Researcher: A tyrosine on a target helix lies among several heavy-chain residues of this antibody Fv. The target is a Paracoccus Lrp/AsnC ligand binding domain-containing protein.

Target sequence: MRPVFVQFRCTPGKTYEVADAIYDREVVSELYSTSGEYDLLAKVYVPEDEDVGHYLSERLFDIPGINRTLTTMTFRAF

Starting design: VH: EVQLVESGGGLVQPGGSLRLSCAASGFGYPILTMHWVRQAPGKGLEWVGWIPLRIGETDYADSVKGRFTISADTSKNTAYLQMNSLRAEDTAVYYCARFSVTSAYWGQGTLVTVSS VL: DIQMTQSPSSLSASVGDRVTITCRASQDIDDYLAWYQQKPGKAPKLLIYSADSLQSGVPSRFSGSGSGTDFTLTISSLQPEDFATYYCQQYDSYPYTFGQGTKVEIK

Predicted structure:
């Protein structure tokens, strides 16, 4: 399992309902509200033998009210 | 299993006050929102209001603004509905609910009767 | 506030019939529309979210369609356990609002 970070931009007024739906998918380990261009930041552990884009798309990106995502890959924890 | 359980319903006189509780259990993850919905006998569903359990402002239906207050104790995963200045038309079964963009969980409801 | 108007208010149908219930929003709600089933003495049960997405555990005879302002719930072959009242709900903006309900009675 490797961590990736996903930022979500939500439809205005839907951030809490989207966040609740993200938690319901039971794939995020941590979820935060954020300022700036994105509304939410998730930490997701992805199996090392999975394609990250596909894994996230199947499990998270179909949630209504997600307008934009940014996935940040990680290489090494310090 | 996932449960929402309301409590605190009962008989109260017009002008009186009552506090309802909604306790959430069985979720393996945080709950971020809680809603109250009521249903008068033989009538349809009416959204009452909601609270974000972490950060944010409550919001209410016009029919209850200024009389009802929603609060929460996040350490207990519990939301509360404080009802003041109760009227006969507030008589209903009160449900708590968790609405996400893809799901809804409802409690069993608690009856509030406002009558002399 | 967004008004939700359901039609019809009630209907009677036989087992096996195709039943259609409509819901109209007073303004564009995109696809932020849910359908609920409620049996007497029970809490509502979510059937459809996002106008056309079937909730887990709901029989495939239930389907939803529409976007914007006009929405439809269809039961393709009515079963005896489908006797209930059905509500639409918009969750586009607060206050969330429900249709007035459609009571489905089995002949």
């Amino acid at each position: 399992m490797r961590p990736v970070f996903v930022q979500f931009r939500c439809t205005p007024g839907k951030t809490y309902e989207v966040a609740d739906a993200i938690y319901d998918r039971e794939v995020v380990s941590e979820l935060y509200s954020t300022s700036g261009e994105y509304d939410l930041l998730a930490k997701v552990y992805v199996p090392e033998d999975e394609d990250v884009g596909h894994y996230l798309s199947e499990r998270l990106f179909d949630i209504p009210g997600i307008n934009r995502t940014l996935t940040t890959m990680t290489f090494r924890a310090f | 299993e996932v449960q929402l359980v309301e409590s605190g319903g009962g008989l109260v006189q017009p002008g009186g006050s009552l506090r309802l509780s909604c306790a959430a259990s069985g979720f393996g993850y945080p709950i971020l929102t809680m809603h109250w919905v009521r249903q008068a006998p033989g009538k349809g569903l009416e959204w009452v209001g909601w609270i974000p359990l972490r950060i944010g402002e409550t919001d209410y239906a016009d029919s209850v603004k200024g009389r009802f207050t929603i609060s929460a104790d996040t350490s207990k995963n519990t939301a509360y509905l404080q009802m003041n200045s109760l009227r006969a038309e507030d008589t209903a079964v009160y449900y708590c609910a968790r609405f996400s963009v893809t799901s809804a969980y409802w409690g069993q409801g608690t009856l509030v009767t406002v009558s002399s | 506030d967004i008004q939700m108007t359901q039609s019809p208010s009630s209907l009677s149908a036989s087992v096996g019939d195709r039943v259609t219930i409509t819901c109209r929003a007073s303004q564009d709600i995109d696809d932020y529309l849910a359908w609920y089933q409620q049996k007497p003495g029970k809490a509502p049960k979510l059937l459809i979210y996002s106008a056309d997405s079937l909730q887990s555990g709901v029989p495939s005879r239930f389907s939803g369609s529409g976007s914007g302002t006009d929405f439809t719930l269809t039961i393709s072959s009515l079963q005896p356990e489908d006797f209930a009242t059905y509500y639409c709900q918009q969750y586009d903006s607060y206050p969330y609002t429900f249709g007035q309900g459609t009571k489905v009675e089995i002949k």

Modeller: That is the target's Tyr16. Numbering is sequential along each chain, and residues I give without a chain are the target's. All structures and outcomes here are computed, not measured.

Researcher: Each mutant is compared with the incumbent, the best design so far. Does heavy-chain R98G increase binding, decrease it or leave it unchanged?

Modeller: Predicted binding decreases sharply. The arginine forms salt bridges with Asp20 and Asp24. Glycine cannot pair with those acids, which probably explains why the mutant has no reliable pose.

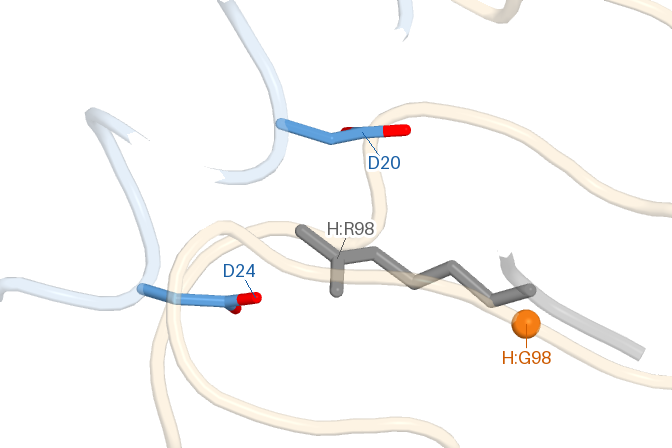
Heavy-chain R98G overlaid on the earlier pose near Asp20 and Asp24, with the old side chain gray, the new orange and target residues blue. These views use one predicted model apiece and draw its polar contacts as dashes; a bond that most other predictions lack is treated as absent in the text.

Researcher: Would heavy-chain Y29H+V101L with light-chain Y91K disrupt binding?

Modeller: Yes, predicted binding falls. Heavy-chain Tyr29 lies against Tyr23, heavy-chain Val101 fits against Glu17, Val18 and Pro64, and the light-chain Tyr91 backbone bonds to Lys14. The mutant's pose is uncertain, and no single change can be blamed.

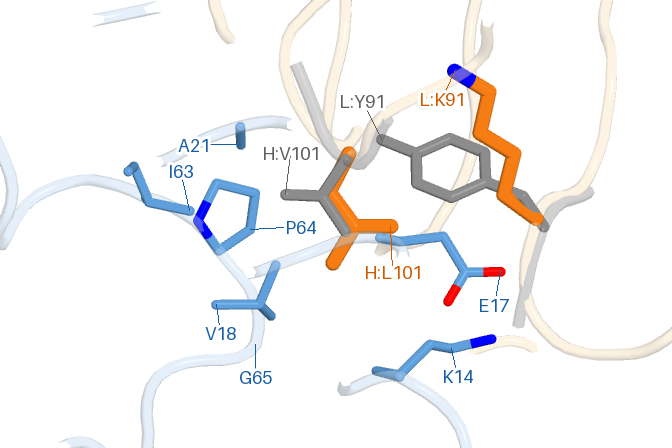
Heavy-chain V101L and light-chain Y91K near Lys14, Glu17, Val18 and Pro64.

Researcher: If the incumbent acquires heavy-chain L32I+I55R, which way does binding move?

Modeller: Far downward, the predictions suggest. The leucine touches Ala19, Asp20 and Tyr23, and the original isoleucine's backbone bonds to Tyr16. With no dependable new pose, the cause is unclear.

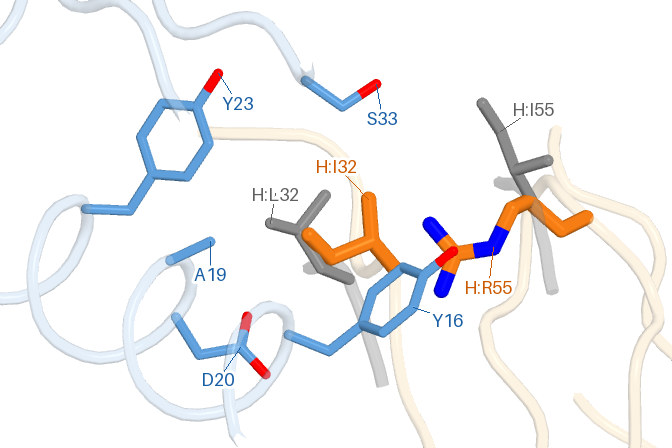
Heavy-chain L32I+I55R overlaid on the earlier pose near Tyr16, Ala19, Asp20 and Tyr23.

Researcher: What is expected of heavy-chain P30L+S100A with light-chain D92E?

Modeller: Likely impaired binding. The proline rests on Tyr23, the serine on Asp20 and Ala21, and the aspartate's backbone bonds to Lys14. The mutant's placement is too uncertain to show what gives way.

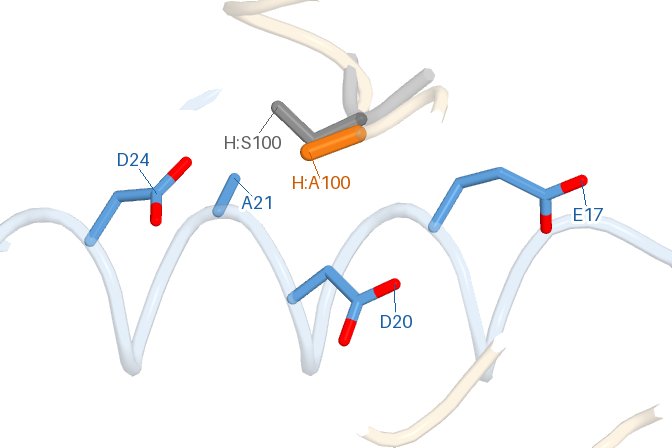
Heavy-chain S100A near Asp20 and Ala21.

Researcher: Does the antibody bind better with heavy-chain T102D?

Modeller: Yes, far better in prediction. The threonine touches Ala21 and Pro64; aspartate keeps Pro64 and adds a salt bridge to Arg25. That pairing apparently outweighs sitting near the like-charged Asp24 and losing heavy-chain Arg98's bond to the Asp20 backbone. This becomes the incumbent.

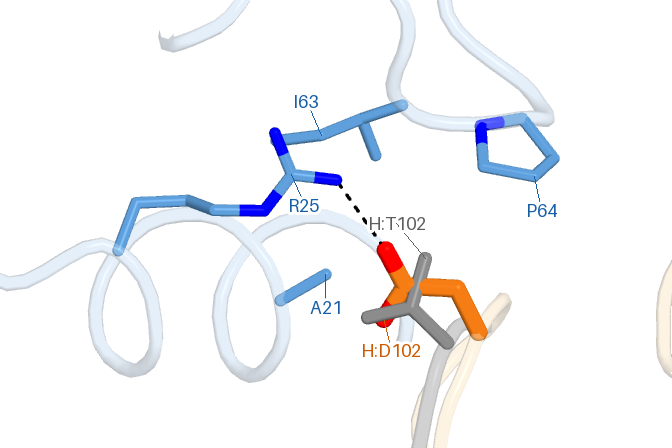
Heavy-chain T102D near Ala21, Arg25 and Pro64.

Researcher: How would you classify heavy-chain P52A+D102T?

Modeller: As a large predicted decrease. Alanine touches Tyr16 as proline does, but restoring threonine removes the Arg25 bridge, the likelier cause. Backbone bonds from heavy-chain Thr33 to Asp20 and heavy-chain Ile55 to Tyr16 also disappear.

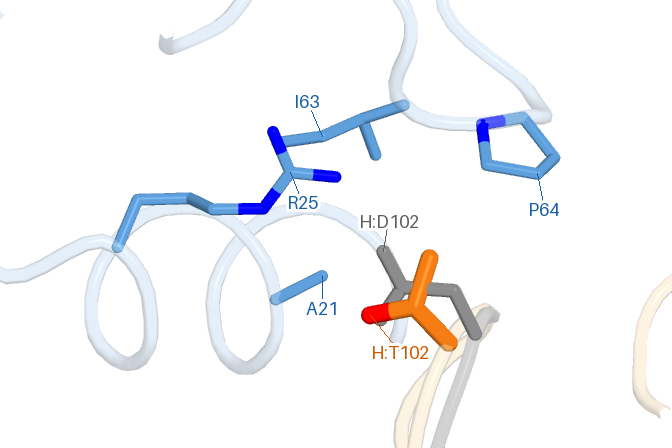
Heavy-chain D102T near Ala21, Arg25 and Pro64.

Researcher: Would heavy-chain L32I+P52A disrupt binding?

Modeller: No, the pair enhances predicted binding and is carried forward. Isoleucine keeps leucine's contacts and also reaches Tyr16. Heavy-chain Ile55 trades its backbone bond for packing against that ring, and heavy-chain Glu57 gains a hydrogen bond to it. A closer fit around Tyr16 may be the benefit, though the credit cannot be divided.

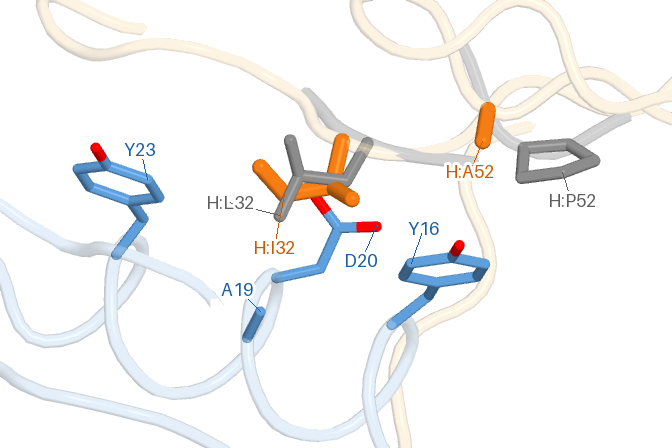
Heavy-chain L32I+P52A near Tyr16, Ala19, Asp20 and Tyr23.

Researcher: Where would heavy-chain Y29R+R98E+V101Y move binding?

Modeller: Steeply downward in prediction, with no settled pose. Glutamate replaces the arginine bridging Asp20 and Asp24, so repulsion is plausible. Losing the ring against Tyr23 or crowding the valine's place by Val18 could also contribute.

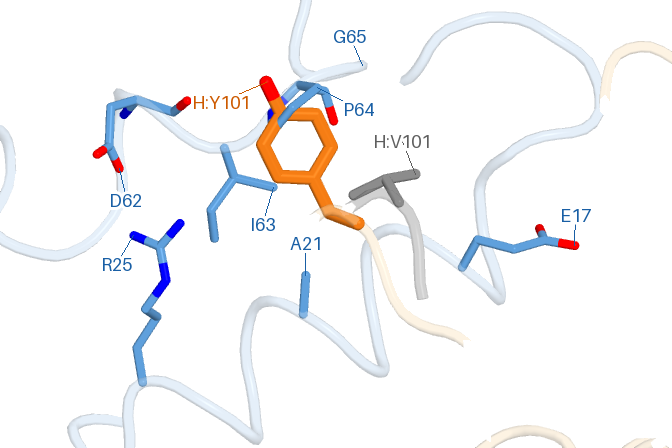
Heavy-chain V101Y overlaid on the earlier pose near Glu17, Ala21 and Pro64.

Researcher: What is the expected outcome of heavy-chain P30F?

Modeller: Likely severe impairment. Proline sits against Tyr23, whereas phenylalanine only grazes it despite being larger. Proline's compact ring, or its restraint on the loop, probably matters.

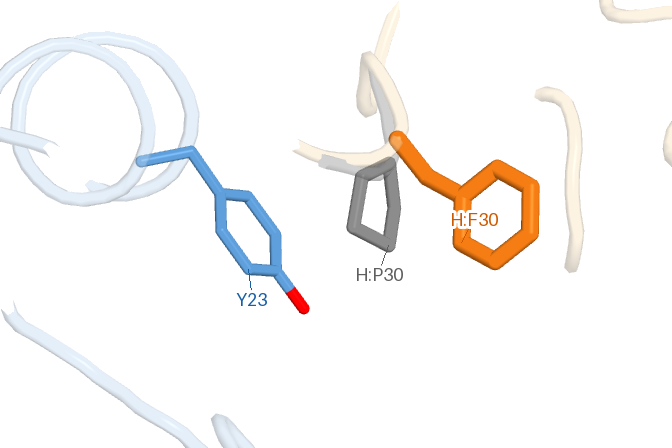
Heavy-chain P30F near Tyr23.

Researcher: Is binding better with heavy-chain R98Y and light-chain Y94Q?

Modeller: No, it is predicted to be much worse. The new tyrosine reaches Asp20 but cannot replace arginine's salt bridges, and glutamine loses the old tyrosine's hydrogen bond to Glu17. Backbone bonds to both acids go too. Either change could be responsible.

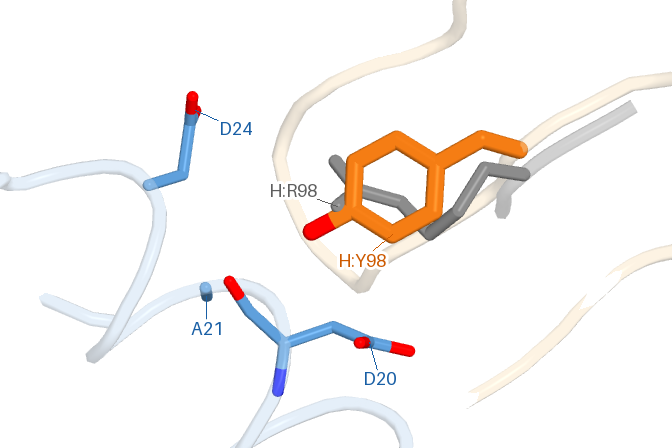
Heavy-chain R98Y near Asp20, Ala21 and Asp24.

Researcher: How do you classify heavy-chain G28T+F99L with light-chain Y32W?

Modeller: Predicted binding increases, making this the incumbent. Threonine adds a hydrogen bond to Glu26, while leucine, like phenylalanine, hardly meets the target. Tryptophan gives up tyrosine's bond to Thr11 but spreads over Thr11, Lys14, Pro64 and Gly65. The added bond and broader ring may both help.

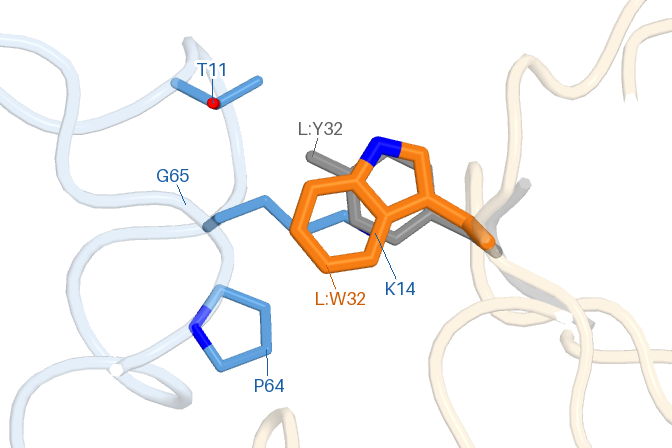
Light-chain Y32W near Thr11, Lys14, Pro64 and Gly65.

Researcher: Would heavy-chain I55R disrupt binding?

Modeller: No, modelled binding looks undisturbed, and the incumbent stays. Arginine keeps the Tyr16 packing and adds a hydrogen bond to Ser33 without evident gain. Both halves of the earlier heavy-chain L32I+I55R are thus tolerated here, so context seems to matter.

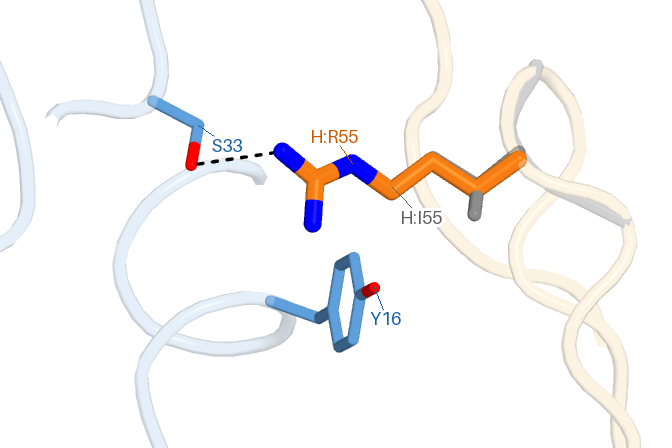
Heavy-chain I55R near Tyr16 and Ser33.

Researcher: Which way would light-chain D92E move binding?

Modeller: Probably nowhere; the prediction stays flat, and the change is not kept. Both residues bond to Lys14 through the backbone, which may make side-chain length unimportant.

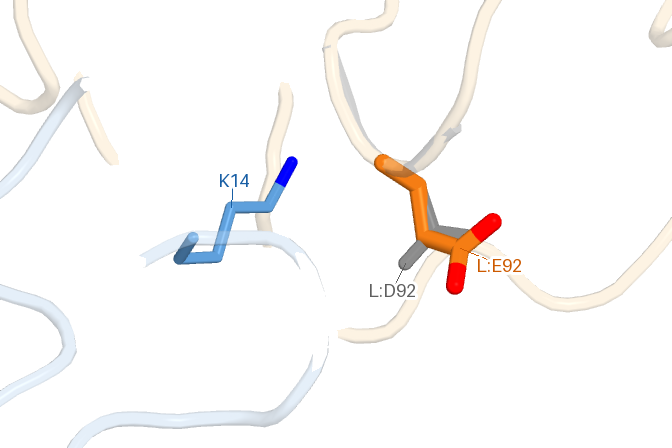
Light-chain D92E near Lys14.

Researcher: What do you expect from heavy-chain S100Y with light-chain Y96E?

Modeller: Likely much weaker binding. Glutamate replaces a hydrogen bond to Glu17 with a like charge. The bulky new tyrosine extends to Asp24, and although heavy-chain Tyr105 gains a bond there, heavy-chain Arg98 loses its Asp24 bridge. Heavy-chain Val101 also loses its backbone bond to Glu17. Repulsion and crowding are both plausible.

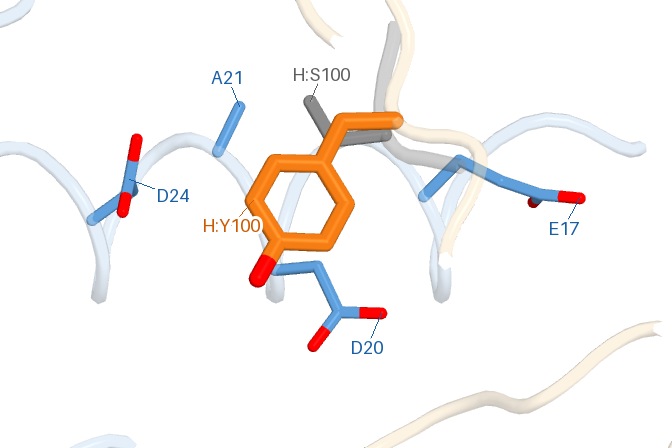
Heavy-chain S100Y near Glu17, Asp20, Ala21 and Asp24.

Researcher: Does heavy-chain Y29Q bind better?

Modeller: No, about the same in prediction, so tyrosine stays. Glutamine keeps the Tyr23 contact but loses Glu26 and the hydrogen bond to Asp24, suggesting that those add little here.

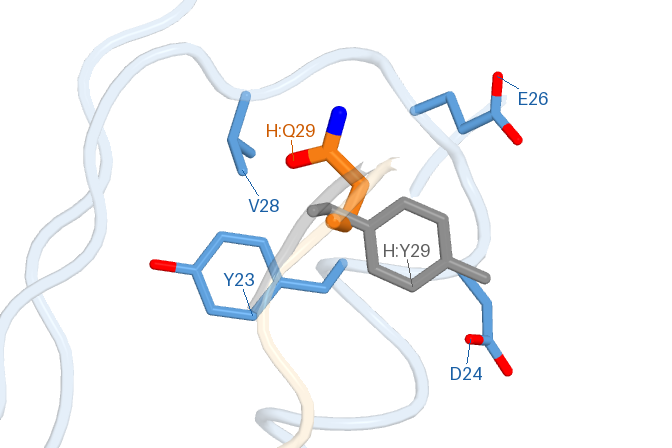
Heavy-chain Y29Q near Tyr23, Asp24 and Glu26.

Researcher: How would you classify heavy-chain I32F with light-chain Y94N?

Modeller: Predicted binding drops heavily, and no trustworthy pose emerges. Phenylalanine may be too large for isoleucine's space between Tyr16 and Tyr23, and asparagine too short to keep tyrosine's bond to Glu17.

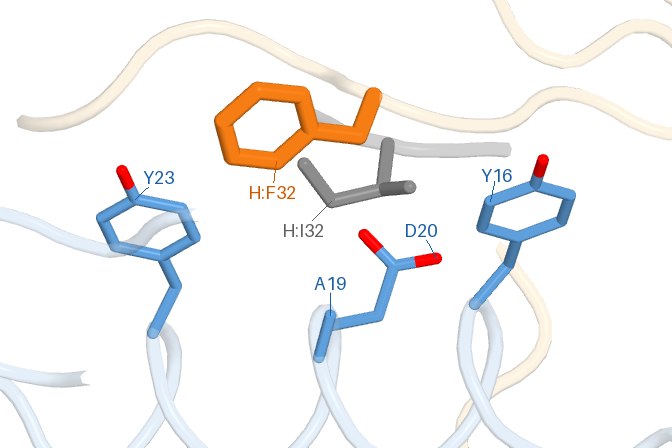
Heavy-chain I32F overlaid on the earlier pose near Tyr16, Ala19, Asp20 and Tyr23.

Researcher: Would heavy-chain Y29H+I32L with light-chain W32D disrupt binding?

Modeller: Yes, predicted binding is weaker. Histidine keeps Tyr23 and Asp24, but leucine no longer reaches Tyr16, and heavy-chain Glu57 loses its bond there. Aspartate exchanges tryptophan's broad packing for a salt bridge with Lys14, which seemingly cannot offset the combined losses.

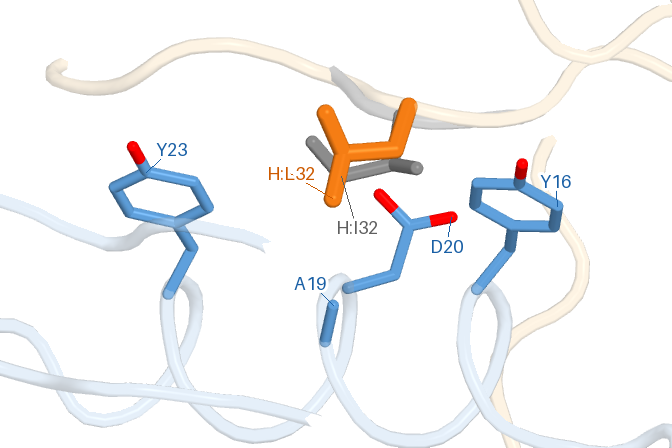
Heavy-chain I32L near Tyr16, Ala19, Asp20 and Tyr23.

Researcher: Which design is best overall?

Modeller: The one with heavy-chain G28T+L32I+P52A+F99L+T102D and light-chain Y32W. It has a confidently modelled interface and is predicted to bind far better than the start.

Final design: VH: EVQLVESGGGLVQPGGSLRLSCAASGFTYPIITMHWVRQAPGKGLEWVGWIALRIGETDYADSVKGRFTISADTSKNTAYLQMNSLRAEDTAVYYCARLSVDSAYWGQGTLVTVSS VL: DIQMTQSPSSLSASVGDRVTITCRASQDIDDWLAWYQQKPGKAPKLLIYSADSLQSGVPSRFSGSGSGTDFTLTISSLQPEDFATYYCQQYDSYPYTFGQGTKVEIK

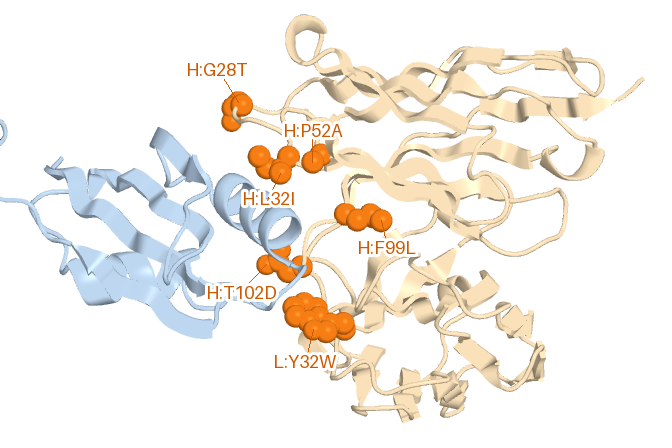
The final complex, with the target pale blue, the binder pale orange and changed side chains as orange spheres.

Researcher: What does this target want from a binder?

Modeller: The predictions favor matched charges along its helix: heavy-chain Arg98 for Asp20 and Asp24, and heavy-chain Asp102 for Arg25. They also favor heavy-chain Pro30 against Tyr23. These positions each have support from a single change.

Combined changes suggest a branched aliphatic residue at heavy-chain 32, small residues at heavy-chain 52 and 100, a hydrogen-bonding one at heavy-chain 28, a broad aromatic at light-chain 32, and light-chain Tyr94 and Tyr96 for Glu17. Heavy-chain 29 and 55 and light-chain 92 allow some variation. The predictions disfavor removing the paired charges, placing acids against Glu17 or Asp20, and bulky rings at heavy-chain 30 or, less certainly, 32, 100 and 101.